# Shaping a minibinder for a Roadblock/LAMTOR2 domain

How can a small protein hold a surface that offers both a strand edge and helices, with greasy side chains lying among charged ones? Backbone hydrogen bonds must line up, and nonpolar surfaces must meet without stranding a charge. Here a 69-residue minibinder faces that problem on a Roadblock/LAMTOR2 domain-containing protein from Methanomicrobiales. All structures are models, so every effect on binding is computed rather than measured.

Target sequence: MLKQILNKFLILHDVQAAIVIQENGEIIQSMKSGIMIKEELQEVIATIMLDSKKTAAQFGNASLSMVFVEFSDHFLILGPVMEEFYLVVIAKNTANIGQITYEMKKNQDAIVSLL

Starting binder: DDDDDRLVRIRLRLVFEDEDGEIIDLRGSVVVPASEPFEALLRRLDSDVTFTDPDGNTYEMRFTFVVLD

Modelled complex:
Amino acid sequence: MLKQILNKFLILHDVQAAIVIQENGEIIQSMKSGIMIKEELQEVIATIMLDSKKTAAQFGNASLSMVFVEFSDHFLILGPVMEEFYLVVIAKNTANIGQITYEMKKNQDAIVSLL
Amino acid sequence: DDDDDRLVRIRLRLVFEDEDGEIIDLRGSVVVPASEPFEALLRRLDSDVTFTDPDGNTYEMRFTFVVLD
Repeated sequence: MLKQILNKFLILHDVQAAIVIQENGEIIQSMKSGIMIKEELQEVIATIMLDSKKTAAQFGNASLSMVFVEFSDHFLILGPVMEEFYLVVIAKNTANIGQITYEMKKNQDAIVSLL
Repeated sequence: DDDDDRLVRIRLRLVFEDEDGEIIDLRGSVVVPASEPFEALLRRLDSDVTFTDPDGNTYEMRFTFVVLD
């Protein structure tokens, strides 16, 4: 199930949340460890995703591959899963970004199969 | 709002793949007032973010953070 797949991210060092979210900001599934996802954050995530897609369109309709947002001692990584759906991982800035992005790509097809 | 004197830097990295399969890797940042670090993403911000690619080319893009006042 989708929760089991998302839990694979929470066992990674310093990862605090894994979220499957729609482009409109609607959360499909979230798993978290010690972090609260405020409703306003959903809207900010959606806006970042849309603005990033608009940016990609300026480069010949380039495809969005990954978005990294670093703020304070945390970062947020957004990756596409399929049309209109994104995987978002929130972690401390001490986390292993390469490990996280590898797991995001590795589990992409499994997440798609459950949507 | 009394805690809003703090400034927090938000760093952005956008990675795209163009139609020819070439990777476009853009980096930018913006500084916002925030009462606490995590809320920096919750501030209303209509900002022009200057992105830079590895070759030093710059691109300005408007990013909107949506925050309830």

Each candidate mutates the incumbent, the best design so far. Residues belong to the binder unless introduced as the target's.

## Candidate 1

What does I10W + L12N + F38I + V66L do? In strand 1, Ile10 grazes target Val69, Glu70 and Phe71, and Leu12 rests on target Val69. Helical Phe38 meets target Phe71, and loop residue Val66 meets target Glu43.

Computed binding goes down sharply. Trp10 adds packing and a hydrogen bond to the backbone of target Ser72, but Asn12 leaves target Val69, Ile38 trades target Phe71 for Leu41, and Leu66 has no steady partner. The lost nonpolar contacts probably outweigh the gains.

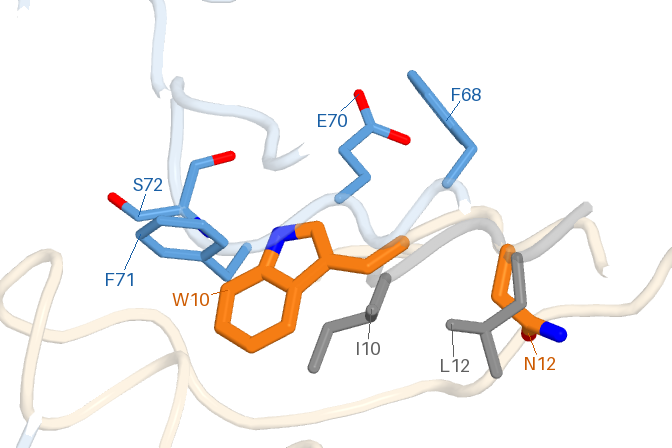
I10W + L12N near target Phe68, Glu70, Phe71 and Ser72, with old side chains gray, new ones orange and target residues blue. Dashes in these pictures mark polar contacts in a single prediction; the discussion ignores those that don't recur across predictions.

## Candidate 2

How does V15I + F38Y fare? Val15 pairs its backbone with target Ser65 and Met66 and packs against both, while Phe38 touches target Phe71.

It far outperforms the start in silico and becomes the incumbent. Ile15 keeps the pairing and reaches target Phe68. Tyr38 contacts target Glu40, Leu41, Val44 and Phe71 and hydrogen-bonds to target His74. A ring with a polar tip plausibly suits this mixed patch, though either mutation could contribute.

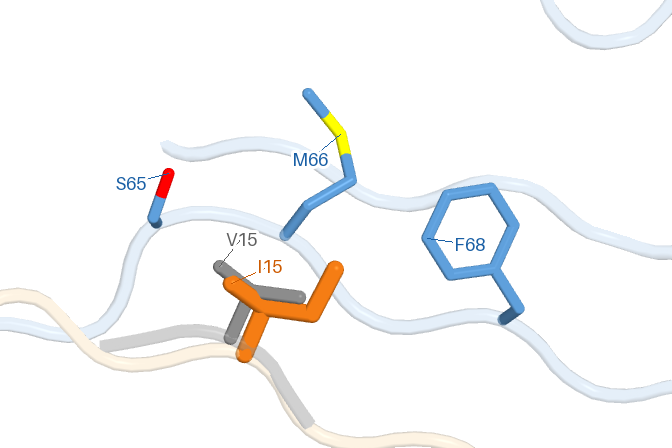
V15I beside target Ser65, Met66 and Phe68.

## Candidate 3

What follows from L26F + L42W? Leu26, in strand 2, lies against target Phe59, and helical Leu42 against target Glu43, Val44 and Thr47.

Predicted binding is much weaker, and no reliable bound arrangement emerges. The larger rings may crowd the interface, but there are no trustworthy contacts to confirm this.

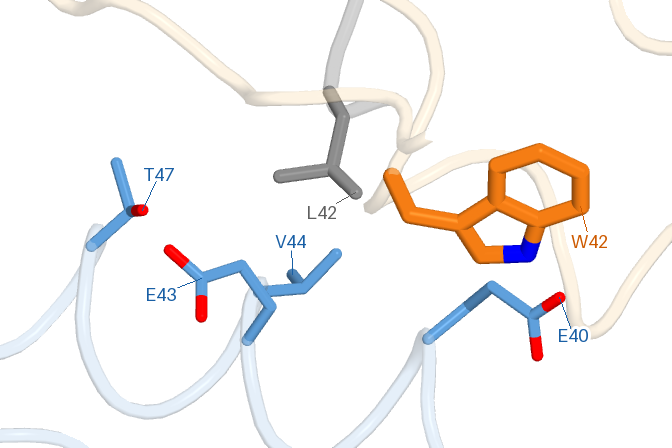
L42W with target Glu40, Glu43, Val44 and Thr47.

## Candidate 4

Consider L14F + E19R + E36V + L42K: which way does it go? Strand residue Leu14 touches target Val67, and Leu42 the target helix around Val44. In loops, Glu19 skims target Gly60 and Asn61, and Glu36 target Lys38.

The candidate underperforms badly in silico. Phe14 adds target Ile48, while Arg19 and Val36 offer little. Lys42 forms a salt bridge with target Glu43 but leaves target Thr47, and Tyr38, Leu45 and Phe63 lose packing. The new charge pair apparently cannot offset the looser fit.

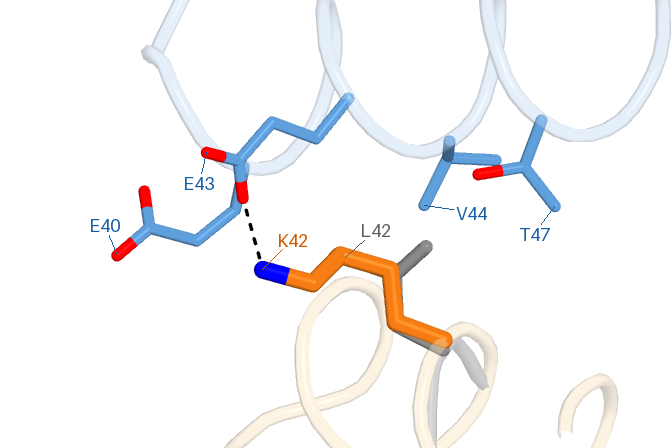
L42K near target Glu40, Glu43, Val44 and Thr47.

## Candidate 5

What about I10V + L14E + F16Y + L68V? Ile10 now touches target Phe71, and Leu14 target Val67. Phe16, in strand 1, nestles among target Ser52, Thr55, Ala56, Phe59, Ser63 and Leu64. Loop residue Leu68 meets target Gln42 and Glu43.

Computed binding goes up, and all four mutations carry forward. Val10 and Glu14 keep their partners, and Tyr16 keeps all but target Phe59. Val68 adds a backbone hydrogen bond to target Glu43, and Thr64 gains target Leu50 and Lys54. A better-seated loop may explain the gain, despite Glu14 lying near the like charge of target Asp51.

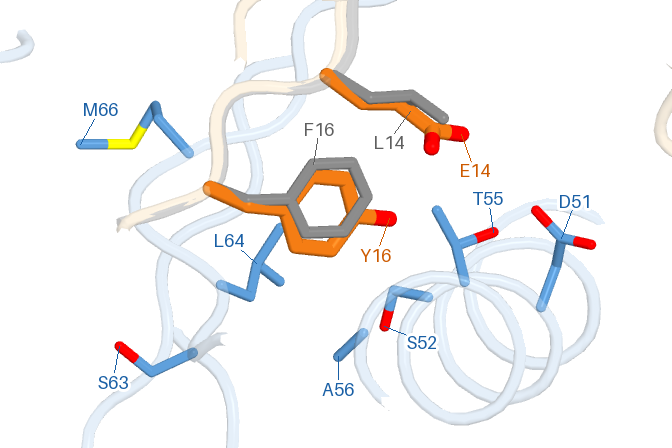
F16Y + L14E among target Asp51, Ser52, Thr55, Ala56 and Leu64.

## Candidate 6

How does I15V + Y16Q + E36R + Y38F compare? Ile15 packs against target Ser65 and Phe68, Tyr16 sits between the target's helix and strand, Glu36 brushes target Lys38, and Tyr38 hydrogen-bonds to target His74.

Predicted binding is far weaker, with no dependable model of the complex. Val15 and Phe38 both occur in the starting complex, so suspicion falls on losing the ring at 16, although the reversions and Arg36 may add to the cost.

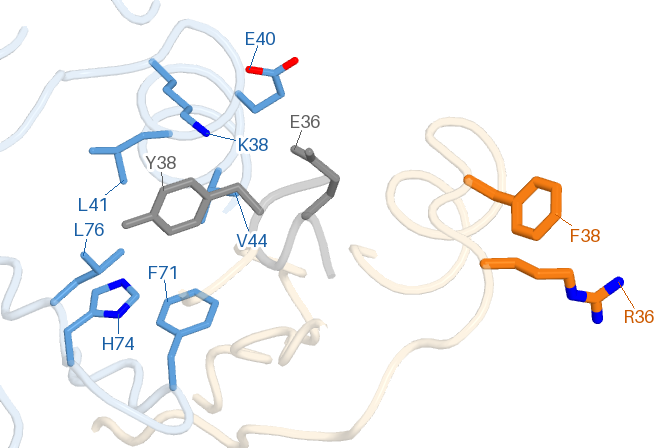
Y38F + E36R overlaid on the incumbent's pose, near target Lys38, Glu40, Phe71 and His74.

## Candidate 7

What happens with I15A + R62L + V66I? Ile15 supplies both strand pairing and packing. In the long loop, Arg62 grazes target Asp51 and Lys54, while Val66 contacts target Ala46, Thr47 and Leu50, with a backbone hydrogen bond to that threonine.

Computed binding goes down steeply. Leu62 packs against target Lys54, but Ala15 retains only the pairing and Ile66 hardly reaches target Thr47. Position 15 probably needs more bulk than a methyl, and position 66 no more than valine.

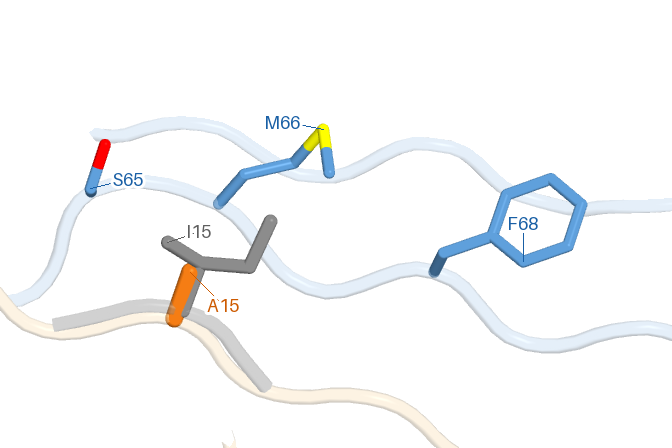
I15A facing target Ser65, Met66 and Phe68.

## Candidate 8

Where does L12M + E14D + E19Q + L41I land? Leu12 touches target Val69, Glu14 sits by target Val67 and Asp51, Glu19 skims target Gly60, and helical Leu41 meets target Phe71.

It underperforms the incumbent in silico by a wide margin. Met12, Asp14 and Ile41 keep the same partners, Gln19 loses its slight contact, and Pro37 and Leu42 shed some packing. These small shifts do not explain so large a drop.

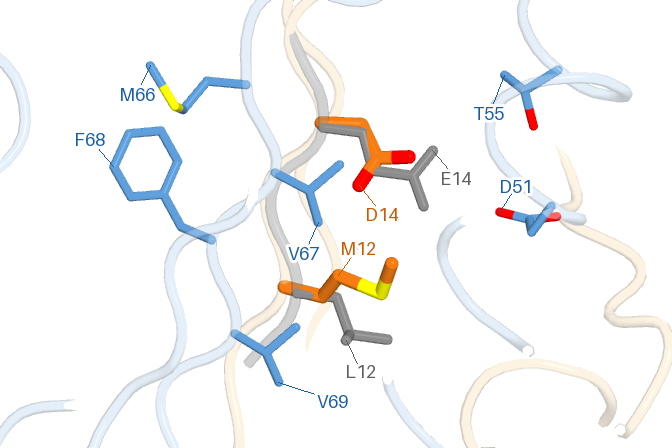
E14D + L12M near target Asp51, Val67 and Val69.

## Candidate 9

What results from E17P + D18Q + Y59W + F63E? Glu17 pairs its backbone with target Ser63, and Asp18 grazes target Phe59 and Ala62. Tyr59, in strand 4, leans on target Phe59, and loop residue Phe63 covers target Thr47, Ile48 and Asp51.

Much weaker binding is predicted, and the binder finds no convincing placement. Proline lacks the amide hydrogen used in strand pairing, and Glu63 would bring an acid toward target Asp51. Either could be responsible.

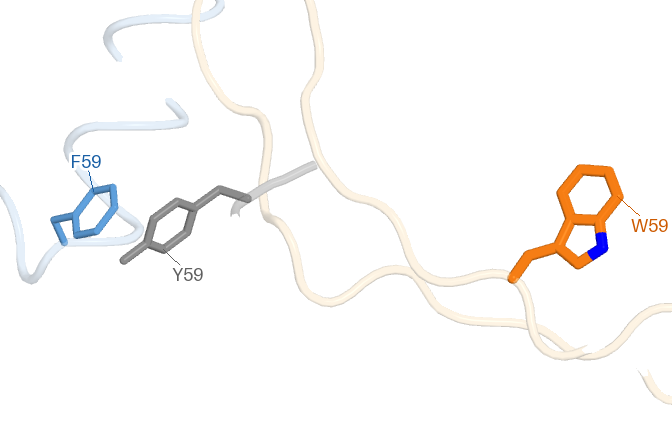
Y59W overlaid on the incumbent's pose beside target Phe59.

## Candidate 10

What is the effect of E17D + L26I + F65M + D69E? Glu17 hydrogen-bonds to target Ser63, and Leu26 touches target Phe59. Loop residues Phe65 and Asp69 only brush target Thr47 and Glu39, respectively.

Computed binding goes down a long way. Asp17 keeps the strand pairing but loses an additional hydrogen bond, Ile26 keeps its partner, and Met65 and Glu69 have no steady contact. Tyr38 also leaves target Val44, and Phe63 target Thr47. Small losses may accumulate, but no clear cause stands out.

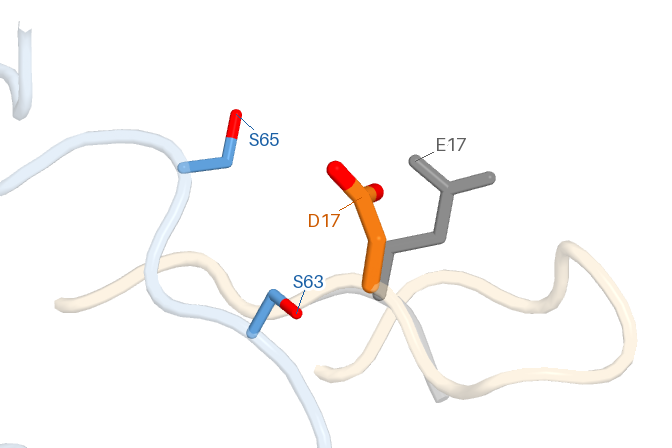
E17D beside target Ser63 and Ser65.

## Candidate 11

How does R9K + F63Y perform? Arg9, in strand 1, just reaches target Glu70, and Phe63 covers target Thr47, Ile48 and Asp51.

Predicted binding is about the same, and the incumbent stays. Both new residues keep the old contacts, suggesting that the ring at 63 matters more than an added hydroxyl.

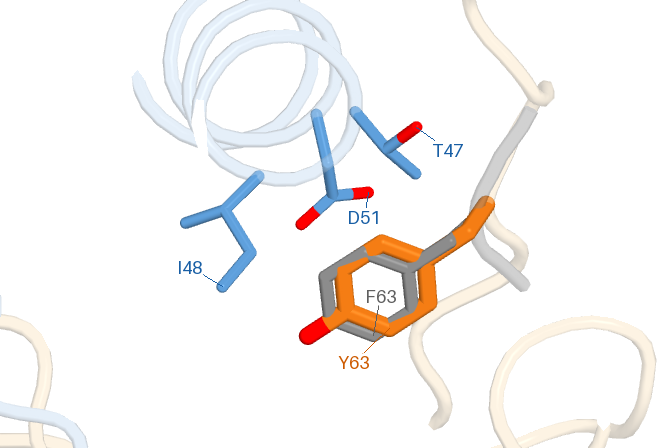
F63Y against target Thr47, Ile48 and Asp51.

## Candidate 12

What does Y38L + L42Y bring? Tyr38 spans target Glu40, Leu41, Val44, Phe71 and His74, while Leu42 contacts target Glu43, Val44 and Thr47.

In silico, it underperforms heavily. Leu38 holds only target Phe71 and cannot make the hydrogen bond, while Tyr42 shifts to target Leu41 and Val44. Moving the ring along the helix apparently cannot replace what Tyr38 provides.

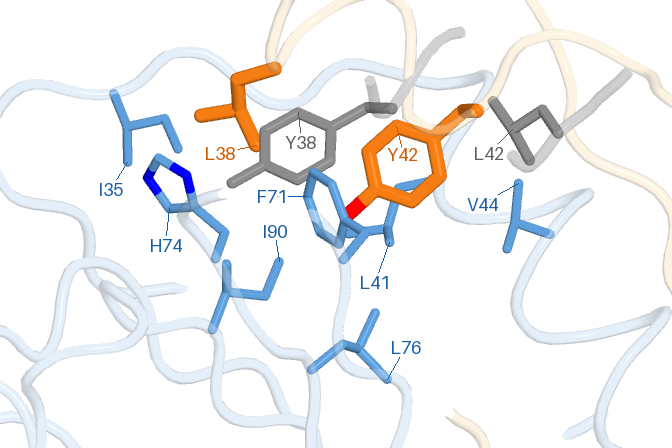
Y38L + L42Y near target Leu41, Val44, Phe71 and His74.

## Candidate 13

What comes of D48G + M61R + F65V? Loop residue Asp48 has no steady target contact, Met61 in strand 4 rests on target Thr55, and Phe65 grazes target Thr47.

Predicted binding is stronger, making this the incumbent. Arg61 keeps the packing, hydrogen-bonds to target Thr55 and forms a salt bridge with target Asp51. It is the likeliest contributor, since contacts at 48 and 65 are unchanged, but it is never tested alone.

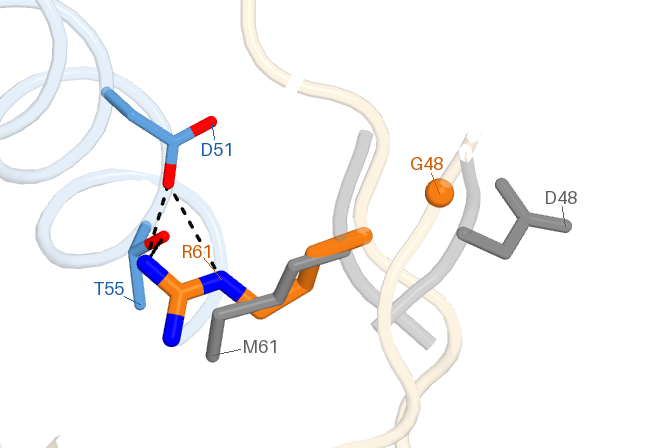
M61R + D48G, with target Asp51 and Thr55.

## Candidate 14

Which way does R11S + Y16T + F63R + V67R move things? Arg11 pairs its backbone with target Glu70, Tyr16 and Phe63 lay their rings against the target helix, and loop residue Val67 skims target Glu43.

Computed binding goes down dramatically. Ser11 keeps the pairing, but Thr16 loses target Ser52, Thr55 and Leu64. Arg63 scarcely touches target Asp51, Arg67 finds no partner, and Arg61 loses its salt bridge. Removing both rings probably undermines the packing.

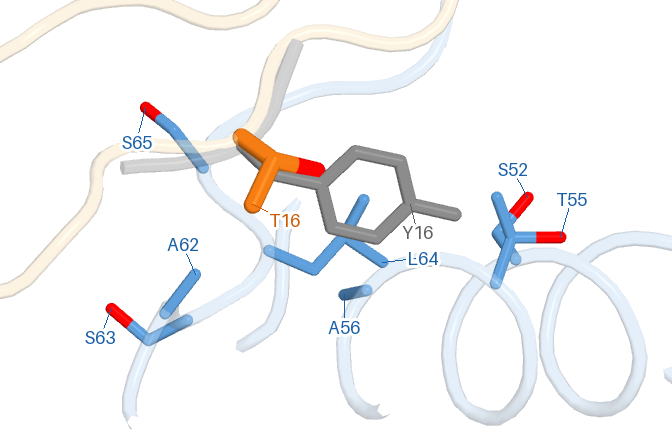
Y16T among target Ser52, Thr55, Ala56, Ser63 and Leu64.

## Candidate 15

What about R11K + Y59I? Arg11 pairs with target Glu70 through its backbone, and Tyr59 leans on target Phe59.

Computed binding holds roughly level, so neither mutation is kept. Lys11 preserves the pairing and packs against target Glu70, while Ile59 only grazes target Gln58. The ring at 59 appears dispensable here.

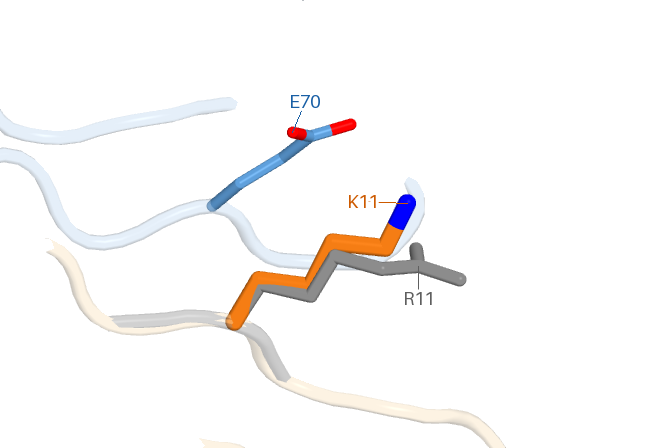
R11K beside target Glu70.

## Candidate 16

How does I15L + S35A + R43D + N57D fare? Ile15 pairs with target Ser65 and Met66 and packs against the serine. Ser35 (loop), Arg43 (helix) and Asn57 (strand 4) have no steady target contacts.

It roughly matches the incumbent in silico and is not adopted. Leu15 keeps the pairing and packs against target Phe68 instead, suggesting that either large aliphatic residue serves. The other positions remain out of contact.

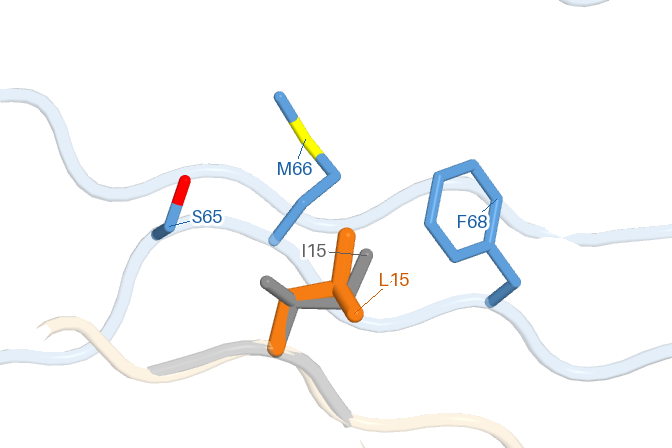
I15L beside target Ser65, Met66 and Phe68.

## What the target wants

The best design overall is candidate 13, which includes the mutations of candidates 2 and 5. It far outperforms the start in silico, and its interface is modeled with confidence.

Final binder: DDDDDRLVRVRLREIYEDEDGEIIDLRGSVVVPASEPYEALLRRLDSGVTFTDPDGNTYERRFTVVVVD

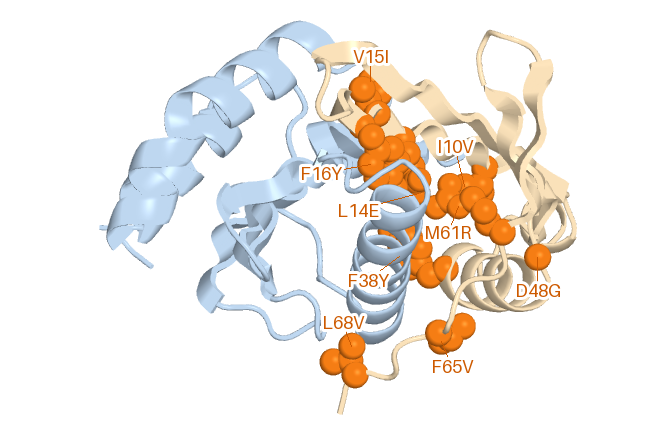
The final complex, with the target pale blue, the binder pale orange and side chains that differ from the start as orange spheres.

Because mutations always come in groups, preferences at single positions are inferences. The predictions favor a binder strand whose residues 11, 13, 15 and 17 pair with the target's edge from Ser63 to Glu70. It carries leucine at 12 for target Val69, isoleucine or leucine at 15, and an aromatic ring at 16 near target Thr55 and Leu64.

In the binder's helix, they favor Tyr38 reaching target Phe71 and His74, supported by leucines at 41 and 42. Along the target's helix, they favor Arg61 opposite target Asp51, phenylalanine or tyrosine at 63, and compact valines at 66 and 68.

The changes to avoid, on these predictions, are proline in the pairing strand, alanine at 15, loss of the ring at 16, 38 or 63, bulky or charged replacements at 42, and anything larger than valine at 66. Even conservative swaps deserve caution when several touch the interface at once.